Designing a nanobody against a Bacteroidales ryanodine receptor

The target is the ryanodine receptor Ryr from Bacteroidales, possibly a single domain of it.

Target sequence: MTKTKYEPHPVDTSDISLPAELTPLIDDMCRNVHEVWAATRIAQGWTYGARRDDAAKHHPCLVPYDDLTDEEREFDRNTSLETIKLILKLGFKINKG

Starting nanobody, numbered sequentially along the chain: DVQLVESGGGVVQPGGSLRLSCVASGYTVSTFDNGWYRQAPGKEREKVAHIERGGSTSYADSAKGRFTISRDESKNTVYLQMNSLRPEDTAAYYCRAWDTYEKESYWGQGTLVTVSS

Backbone model:
């Protein structure tokens, strides 16, 4: 009846183990996920601020990837892992060429 | 407005069990990663369990085999089942949600767990 009836169901990847040889790939993906996110925010006029402030367009993660805290890097890691595990769940193999 | 409200804490003897609940509003629990943290007096907060949007779970070494994180989409709730509790599990327990698009975390107020004989 309303727009709120949509209920997303992400694919269940709980049975997927990340092969150890893909760890360097995850590290590279995390960095690029951050860079793309940051570039988009900067293009929209956002700048660094110690606290998120939507009116001033400030975000604490608008720093170089290497300057992020471990807690801040968890966002990039969560995104990267979900994507890799989905690829594997769908039956694909990932090999370095 | 994202809100997380924990419950289920209490006093229990060593070897006992507790189930913590984290009722979410403002988002659907399967759309963010969720986790449980704890903080004992005088110590830093540590993550003890994590559930990914896709359902994969992970645990701190201190919790493996004893704690289970899960979620129930129909109740919009994240759980932490804690078994074989030890005195060192005594802490305030907090749930967390990661909003990866906004790079924002949301935290509950905490629920106190005391394990003592």
């Amino acid at each position: 009846m309303t727009k709120t009836k949509y209920e997303p169901h992400p694919v269940d990847t709980s049975d997927i183990s990340l092969p150890a040889e893909l760890t360097p790939l995850i590290d590279d993906m995390c960095r690029n996920v951050h860079e793309v996110w940051a570039a988009t925010r900067i293009a929209q006029g956002w700048t660094y601020g110690a606290r998120r402030d939507d009116a001033a367009k400030h975000h604490p993660c608008l720093v170089p990837y290497d300057d992020l805290t471990d807690e801040e890097r968890e966002f990039d890691r969560n995104t990267s892992l979900e994507t890799i595990k989905l690829i594997l769940k769908l039956g694909f193999k990932i090999n370095k060429g | 407005d994202v809100q997380l409200v924990e419950s289920g804490g209490g006093v229990v003897q060593p070897g006992g069990s507790l189930r913590l609940s984290c009722v979410a509003s403002g988002y659907t629990v399967s759309t963010f990663d969720n986790g449980w943290y704890r903080q004992a007096p005088g110590k830093e907060r540590e993550k003890v369990a994590h559930i990914e949007r896709g359902g994969s779970t992970s645990y701190a070494d201190s919790a493996k085999g004893r704690f289970t994180i899960s979620r129930d989409e129909s109740k919009n709730t994240v759980y932490l089942q804690m078994n074989s509790l030890r005195p060192e599990d005594t802490a305030a327990y907090y749930c967390r949600a990661w909003d990866t698009y906004e790079k924002e975390s949301y935290w509950g107020q905490g629920t106190l767990v005391t394990v003592s004989s």

All structures and binding effects here are computed rather than measured, and may be mistaken.

1. The starting binder cannot be placed reliably on the target, so its contacts are unknown. What do the swaps D33P in CDR1 and T100D in CDR3 do? The calculation favors them, and this design becomes the reference, the running best on which further swaps are made. Binder Asp100 lies against target Phe75 and hydrogen-bonds to Asn78, while binder Pro33 makes no lasting contact. The new bond or a stiffer CDR1 might help, but neither swap is tested alone.

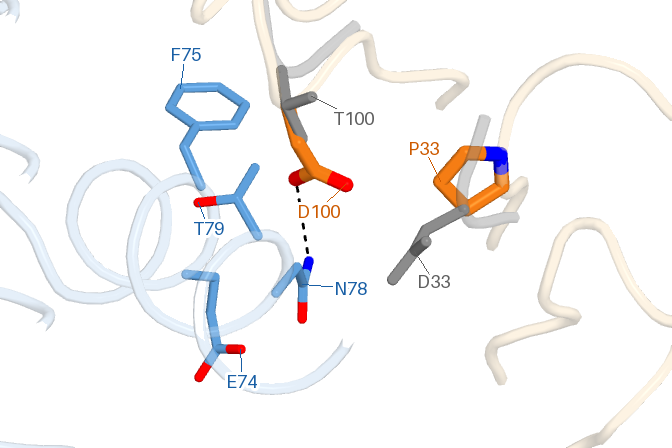
T100D and D33P with target Glu74, Phe75, Asn78 and Thr79; old side chains are gray, new ones orange and target residues blue. Throughout, dashed lines are the polar contacts of just the one model drawn; the text counts only contacts that most of the models share.

2. Binder Glu52 in CDR2 has no stable partner, and Trp98 in CDR3 rests on target Phe75. How do E52L and W98M fare? They are strongly favored, and both enter the reference. Leu52 settles against target Asn78, Leu81 and Glu82, while Met98 keeps the Phe75 contact. Leucine probably suits this stretch of helix better than an acid near Glu82, though methionine may share the credit.

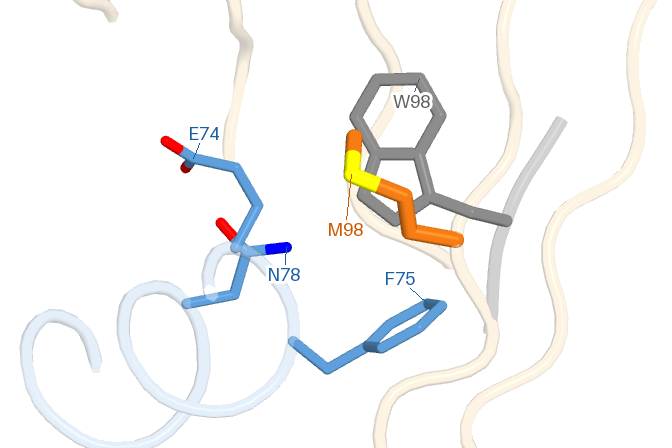
W98M with target Glu74, Phe75 and Asn78.

3. Binder Leu52 touches target Asn78, Leu81 and Glu82, and Gly55 in CDR2 grazes target Ser14. What follows from L52I and G55I? The design is disfavored and set aside. Ile52 reaches only Asn78, and the CDR2 backbone loses hydrogen bonds to target Thr13, Ser14 and Glu82. Side chains that branch close to the backbone may fit this loop poorly.

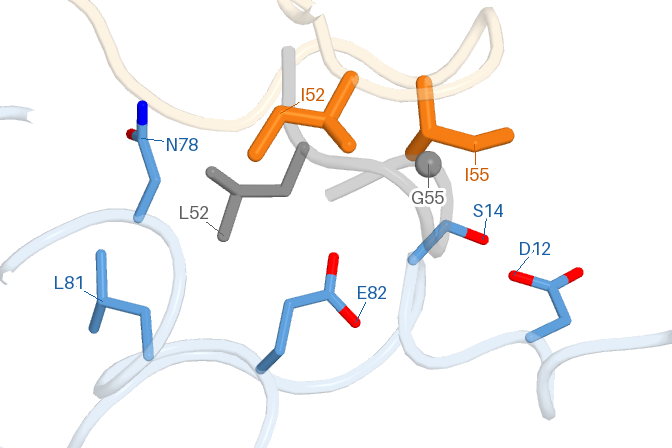
L52I and G55I with target Asp12, Ser14, Asn78, Leu81 and Glu82.

4. In the reference, Pro33 now touches target Asn78, and Gly55 skims target Ser14. What about P33A and G55R? The calculation has no clear preference, so the reference stays. Ala33 keeps the Asn78 contact, suggesting that the proline ring is dispensable. Arg55 meets target Asp12, a gain perhaps offset by binder Gly54 losing its backbone bond to Ser14.

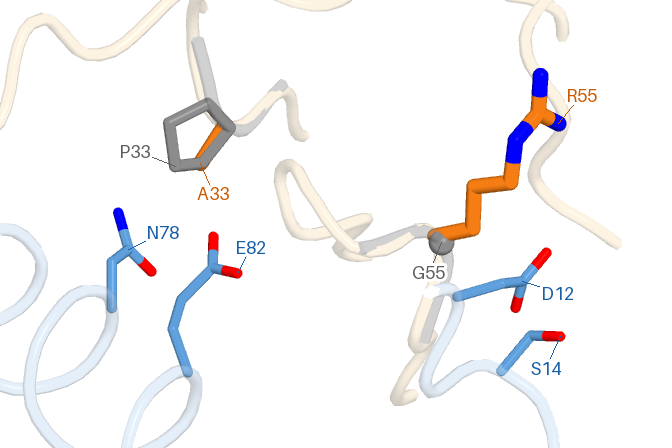
G55R and P33A with target Asp12, Ser14, Asn78 and Glu82.

5. Binder Gly55 brushes target Ser14, and Tyr101 in CDR3 bonds through its backbone to target Trp37. What is the effect of G55Q and Y101A? This pair is favored and carried forward. Gln55 leans on target Asp12, Ala101 keeps the backbone bond, and binder Gly54 lets go of Ser14. Design 4 makes a similar CDR2 trade without benefit, so removing the tyrosine ring may be what helps, although neither swap is isolated.

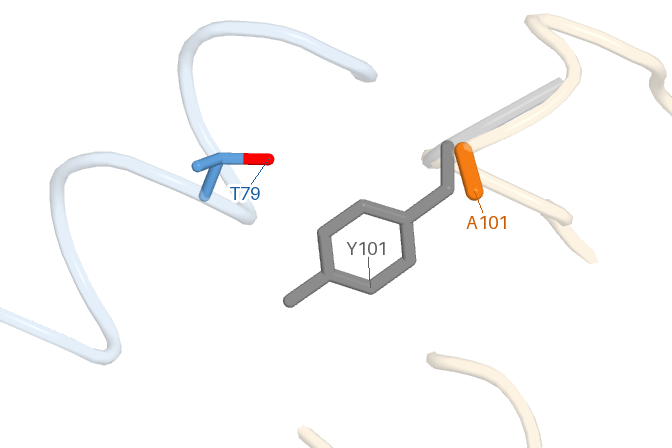
Y101A with target Thr79.

6. The backbone of binder Arg53 in CDR2 bonds to target Glu82, and Met98 covers target Glu74 and Phe75. How does a design with R53A and M98K compare? It is strongly disfavored by the calculation. Lys98 forms salt bridges with target Glu72 and Asp76, but the binder shifts, breaking the Arg45 bridge to target Glu71 and the His50 bond to target Asn78. The new charge pairs may come at the cost of a better overall fit.

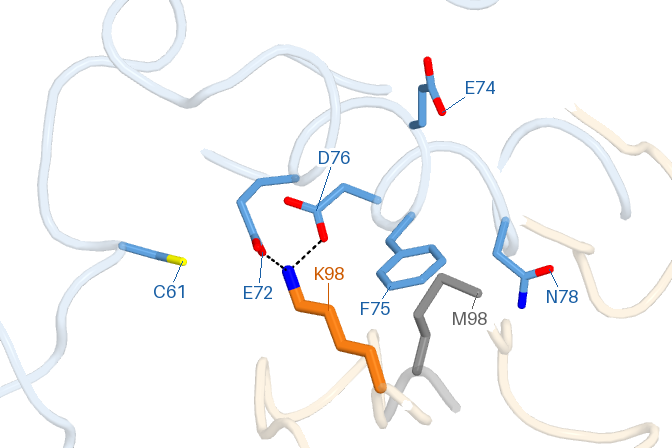
M98K with target Glu72, Glu74, Phe75 and Asp76.

7. Binder Ser30 in CDR1 has no regular contact, while Gln55 touches target Asp12. What happens with S30W and Q55G? The result is about even, and neither is kept. Trp30 reaches target Pro8, His9 and Pro10, while binder Gly54 regains its bond to target Ser14 but loses one to Glu82. Either the added surface is worth little or the changes cancel.

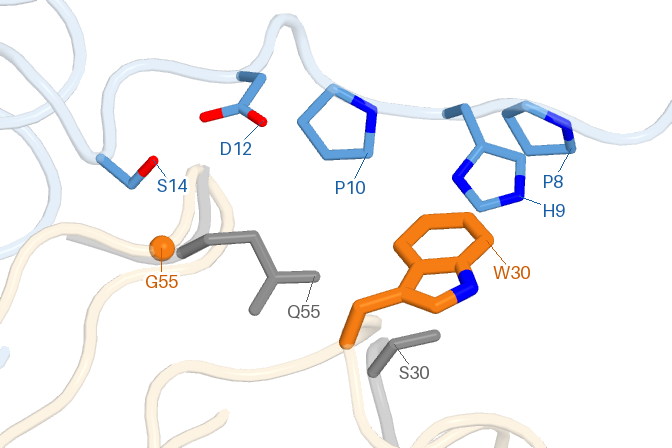
S30W and Q55G with target Pro8, His9, Pro10, Asp12 and Ser14.

8. Binder Leu52 sits on target Asn78, Leu81 and Glu82, and Asp100 engages target Phe75 and Asn78. Where do L52E and D100F lead? The calculation heavily disfavors them. Phe100 spreads over target Glu74, Phe75 and Asn78 without the hydrogen bond, and Glu52 finds no lasting partner. Together with design 2, this suggests that leucine's packing matters, though the bulky ring could also hurt.

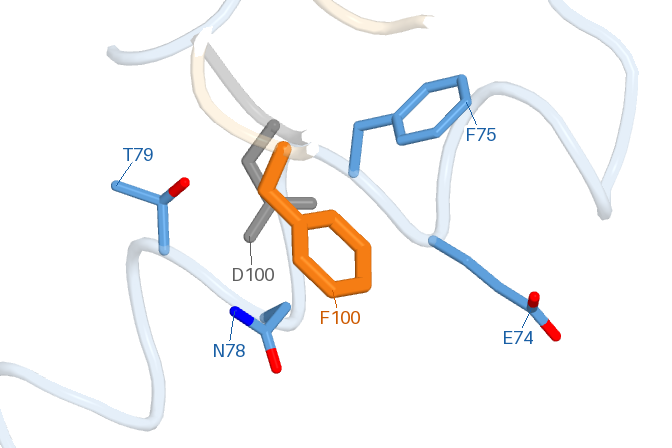
D100F with target Glu74, Phe75, Asn78 and Thr79.

9. In CDR3, Glu102 forms salt bridges with target Arg41 and Arg52, and Ser105 just reaches target Phe75. What do E102Q and S105R bring? This design is disfavored by a wide margin. Gln102 hydrogen-bonds to target Arg52 but loses the bridges. Arg105 pairs with target Glu71, which gives up its bridge to binder Arg45. The likely cost is the missing negative charge, with Arg105 merely replacing an existing pair.

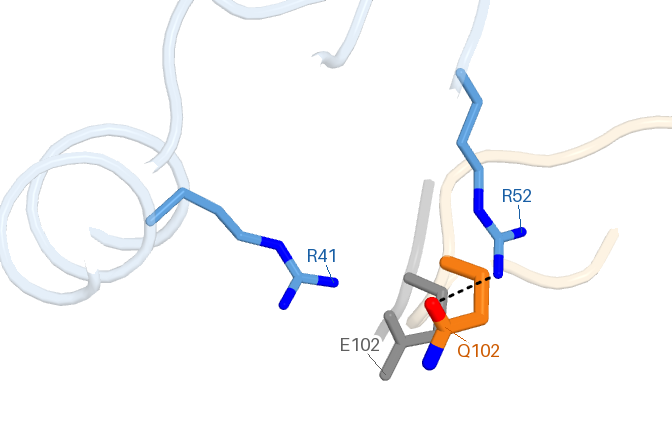
E102Q with target Arg41 and Arg52.

10. Binder Met98 contacts target Glu74 and Phe75, and Asp100 bonds to target Asn78. How are M98L and D100T judged? They are neither favored nor disfavored, leaving the reference in place. Leu98 covers the same residues, while Thr100 retains only Phe75. Leucine seems an adequate substitute, and the Asp100 bond looks less important than design 1 might suggest.

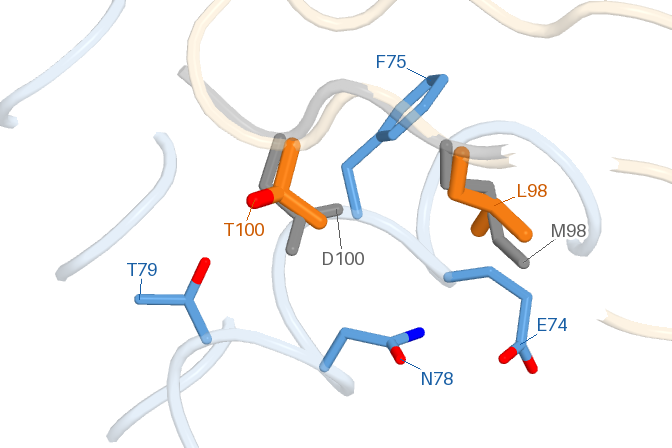
M98L and D100T with target Glu74, Phe75, Asn78 and Thr79.

11. Binder Pro33 touches target Asn78. Lys103 in CDR3 lies along target Trp37, Cys61 and Phe75, pairs with Asp76 and makes a backbone bond to His59. What comes of P33F and K103P? They are strongly disfavored, and no reliable complex emerges. Proline lacks lysine's reach, charge and backbone NH, a plausible cause, although Phe33 might also crowd the interface.

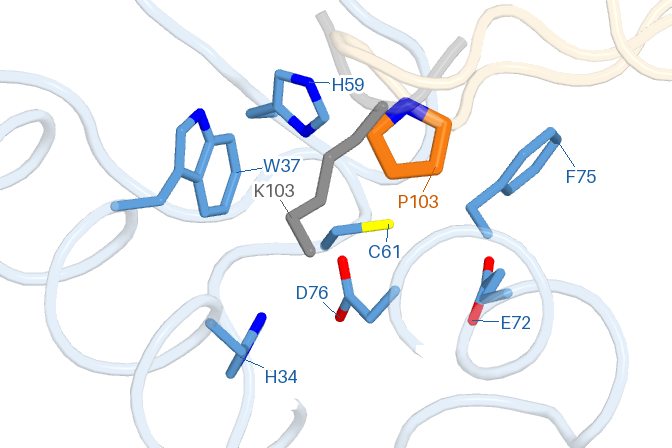
K103P with target Trp37, His59, Cys61, Phe75 and Asp76.

12. Binder Gln55 meets target Asp12, and Met98 meets target Glu74 and Phe75. What if the swaps are Q55G and M98F? The calculation sharply disfavors the pair. Gly55 has no stable contact, Phe98 touches only Phe75, and binder His50 loses its bond to target Asn78. Since design 7 tolerates Gly55, the rigid ring is the likelier problem, consistent with the gain on replacing Trp98 in design 2.

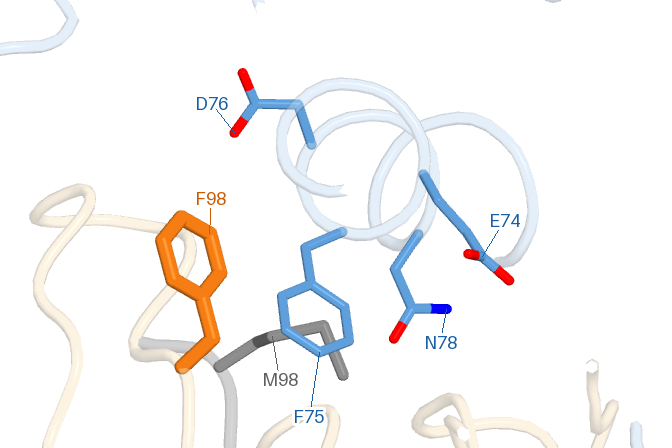
M98F with target Glu74, Phe75, Asp76 and Asn78.

13. Binder Asp100 bonds to target Asn78, and the Ala101 backbone to target Trp37. How do D100N and A101G turn out? The design is roughly level with the reference, which stands. Both bonds survive, suggesting that position 100 needs no charge and position 101 works mainly through its backbone.

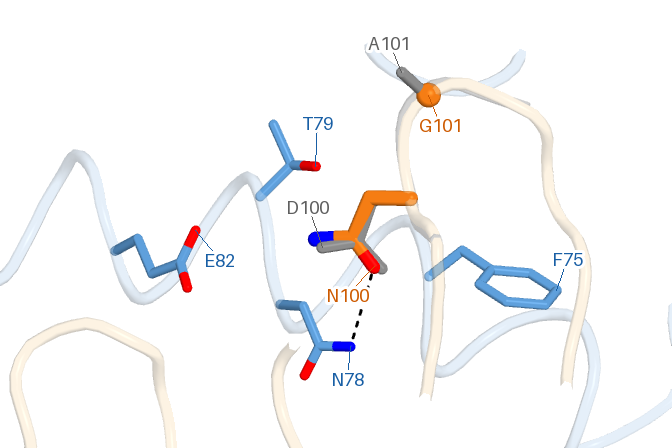
D100N and A101G with target Phe75, Asn78, Thr79 and Glu82.

14. Glu104 in CDR3 forms a salt bridge with target Arg52, and binder Ser105 grazes target Phe75. What results from E104K and S105Y? The swaps are heavily disfavored. Lys104 still touches target Arg52, but the bridge is gone. Tyr105 hydrogen-bonds to target Glu71 and Glu74, while binder Lys47 and His50 lose their packing against Glu74. Charge repulsion, crowding by tyrosine or both could be responsible.

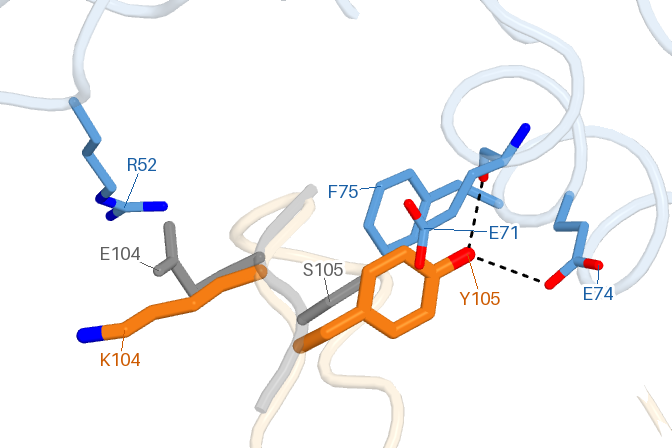
S105Y and E104K with target Arg52, Glu71, Glu74 and Phe75.

15. Binder Lys103 reaches past target Trp37 and Phe75 to Asp76, while Ser105 only brushes Phe75. How does the calculation treat K103N and S105L? It strongly disfavors them and cannot place the binder with confidence. Asparagine is probably too short, and lacks the charge, to do lysine's job, but Leu105 may contribute.

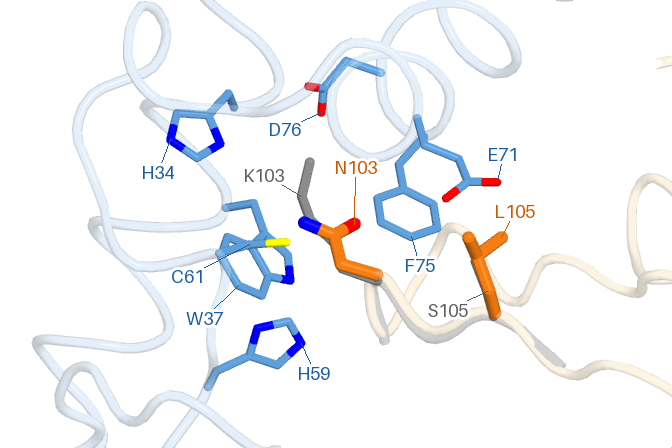
K103N and S105L with target Trp37, Cys61, Glu71, Phe75 and Asp76.

16. Asp99 and Ser105 in CDR3 each make glancing contact with target Phe75. What do D99E and S105N change? This design is strongly disfavored. Both new residues still just skim Phe75, yet binder Lys47, His50 and Gly54 lose interactions with target Glu74, Asn78 and Glu82, respectively. The local contacts do not explain so large an effect.

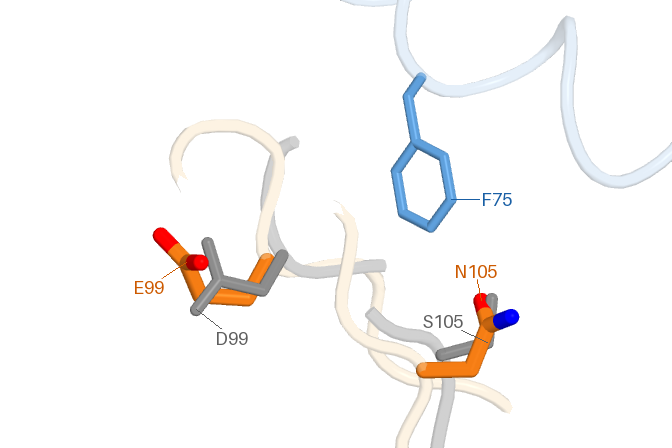
S105N and D99E with target Phe75.

17. Binder Glu102 pairs with target Arg41 and Arg52, and Lys103 with target Asp76. What is the outcome of E102D and K103V? The calculation disfavors them by a large margin and yields no dependable binding position. Aspartate keeps the charge but may fall short of the arginines, while valine gives up lysine's length and charge. Either could account for the loss.

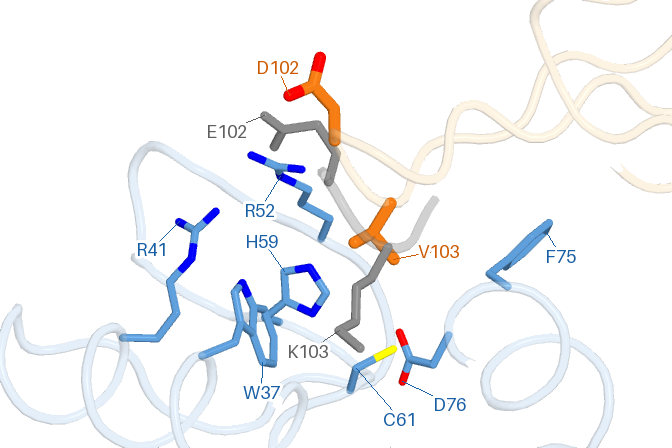
K103V and E102D with target Trp37, Arg41, Arg52, Phe75 and Asp76.

The best overall is design 5, carrying D33P, E52L, G55Q, W98M, T100D and Y101A. It is strongly favored over the start and has a confidently predicted interface.

Final sequence: DVQLVESGGGVVQPGGSLRLSCVASGYTVSTFPNGWYRQAPGKEREKVAHILRGQSTSYADSAKGRFTISRDESKNTVYLQMNSLRPEDTAAYYCRAMDDAEKESYWGQGTLVTVSS

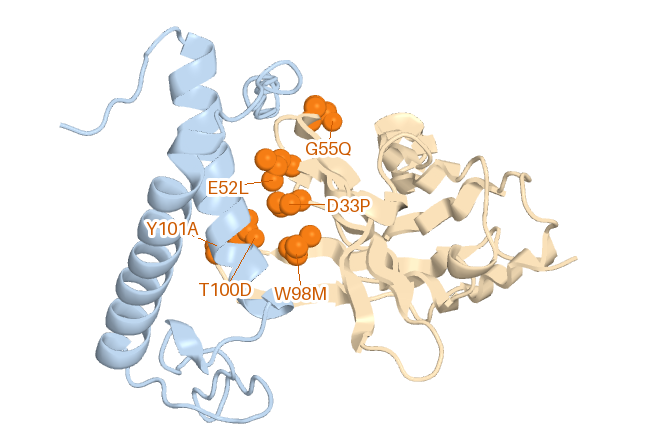
The final complex, with the target pale blue, the binder pale orange and side chains that differ from the start as orange spheres.

Because the swaps come in pairs, preferences at single positions are inferences. The predictions favor a charged CDR3 core: Glu102 facing target Arg41 and Arg52, Glu104 facing that same Arg52, and Lys103 running past target Trp37 and Phe75 to Asp76. Along the target helix from Glu74 to Glu82, they favor leucine at binder position 52 and methionine or leucine at 98. Binder Arg45, Lys47 and His50 support this arrangement through target Glu71, Glu74 and Asn78, while the CDR2 backbone bonds to target Thr13 and Glu82.

The binder appears to have more freedom elsewhere: proline or alanine at 33, glutamine, glycine or arginine at 55, a small polar residue at 100, and alanine or glycine at 101. The predictions argue against disturbing positions 102 to 104, placing glutamate or isoleucine at 52, or putting a ring or lysine at 98. Every design that enlarges Ser105 is also disfavored, even when the larger residue makes new contacts.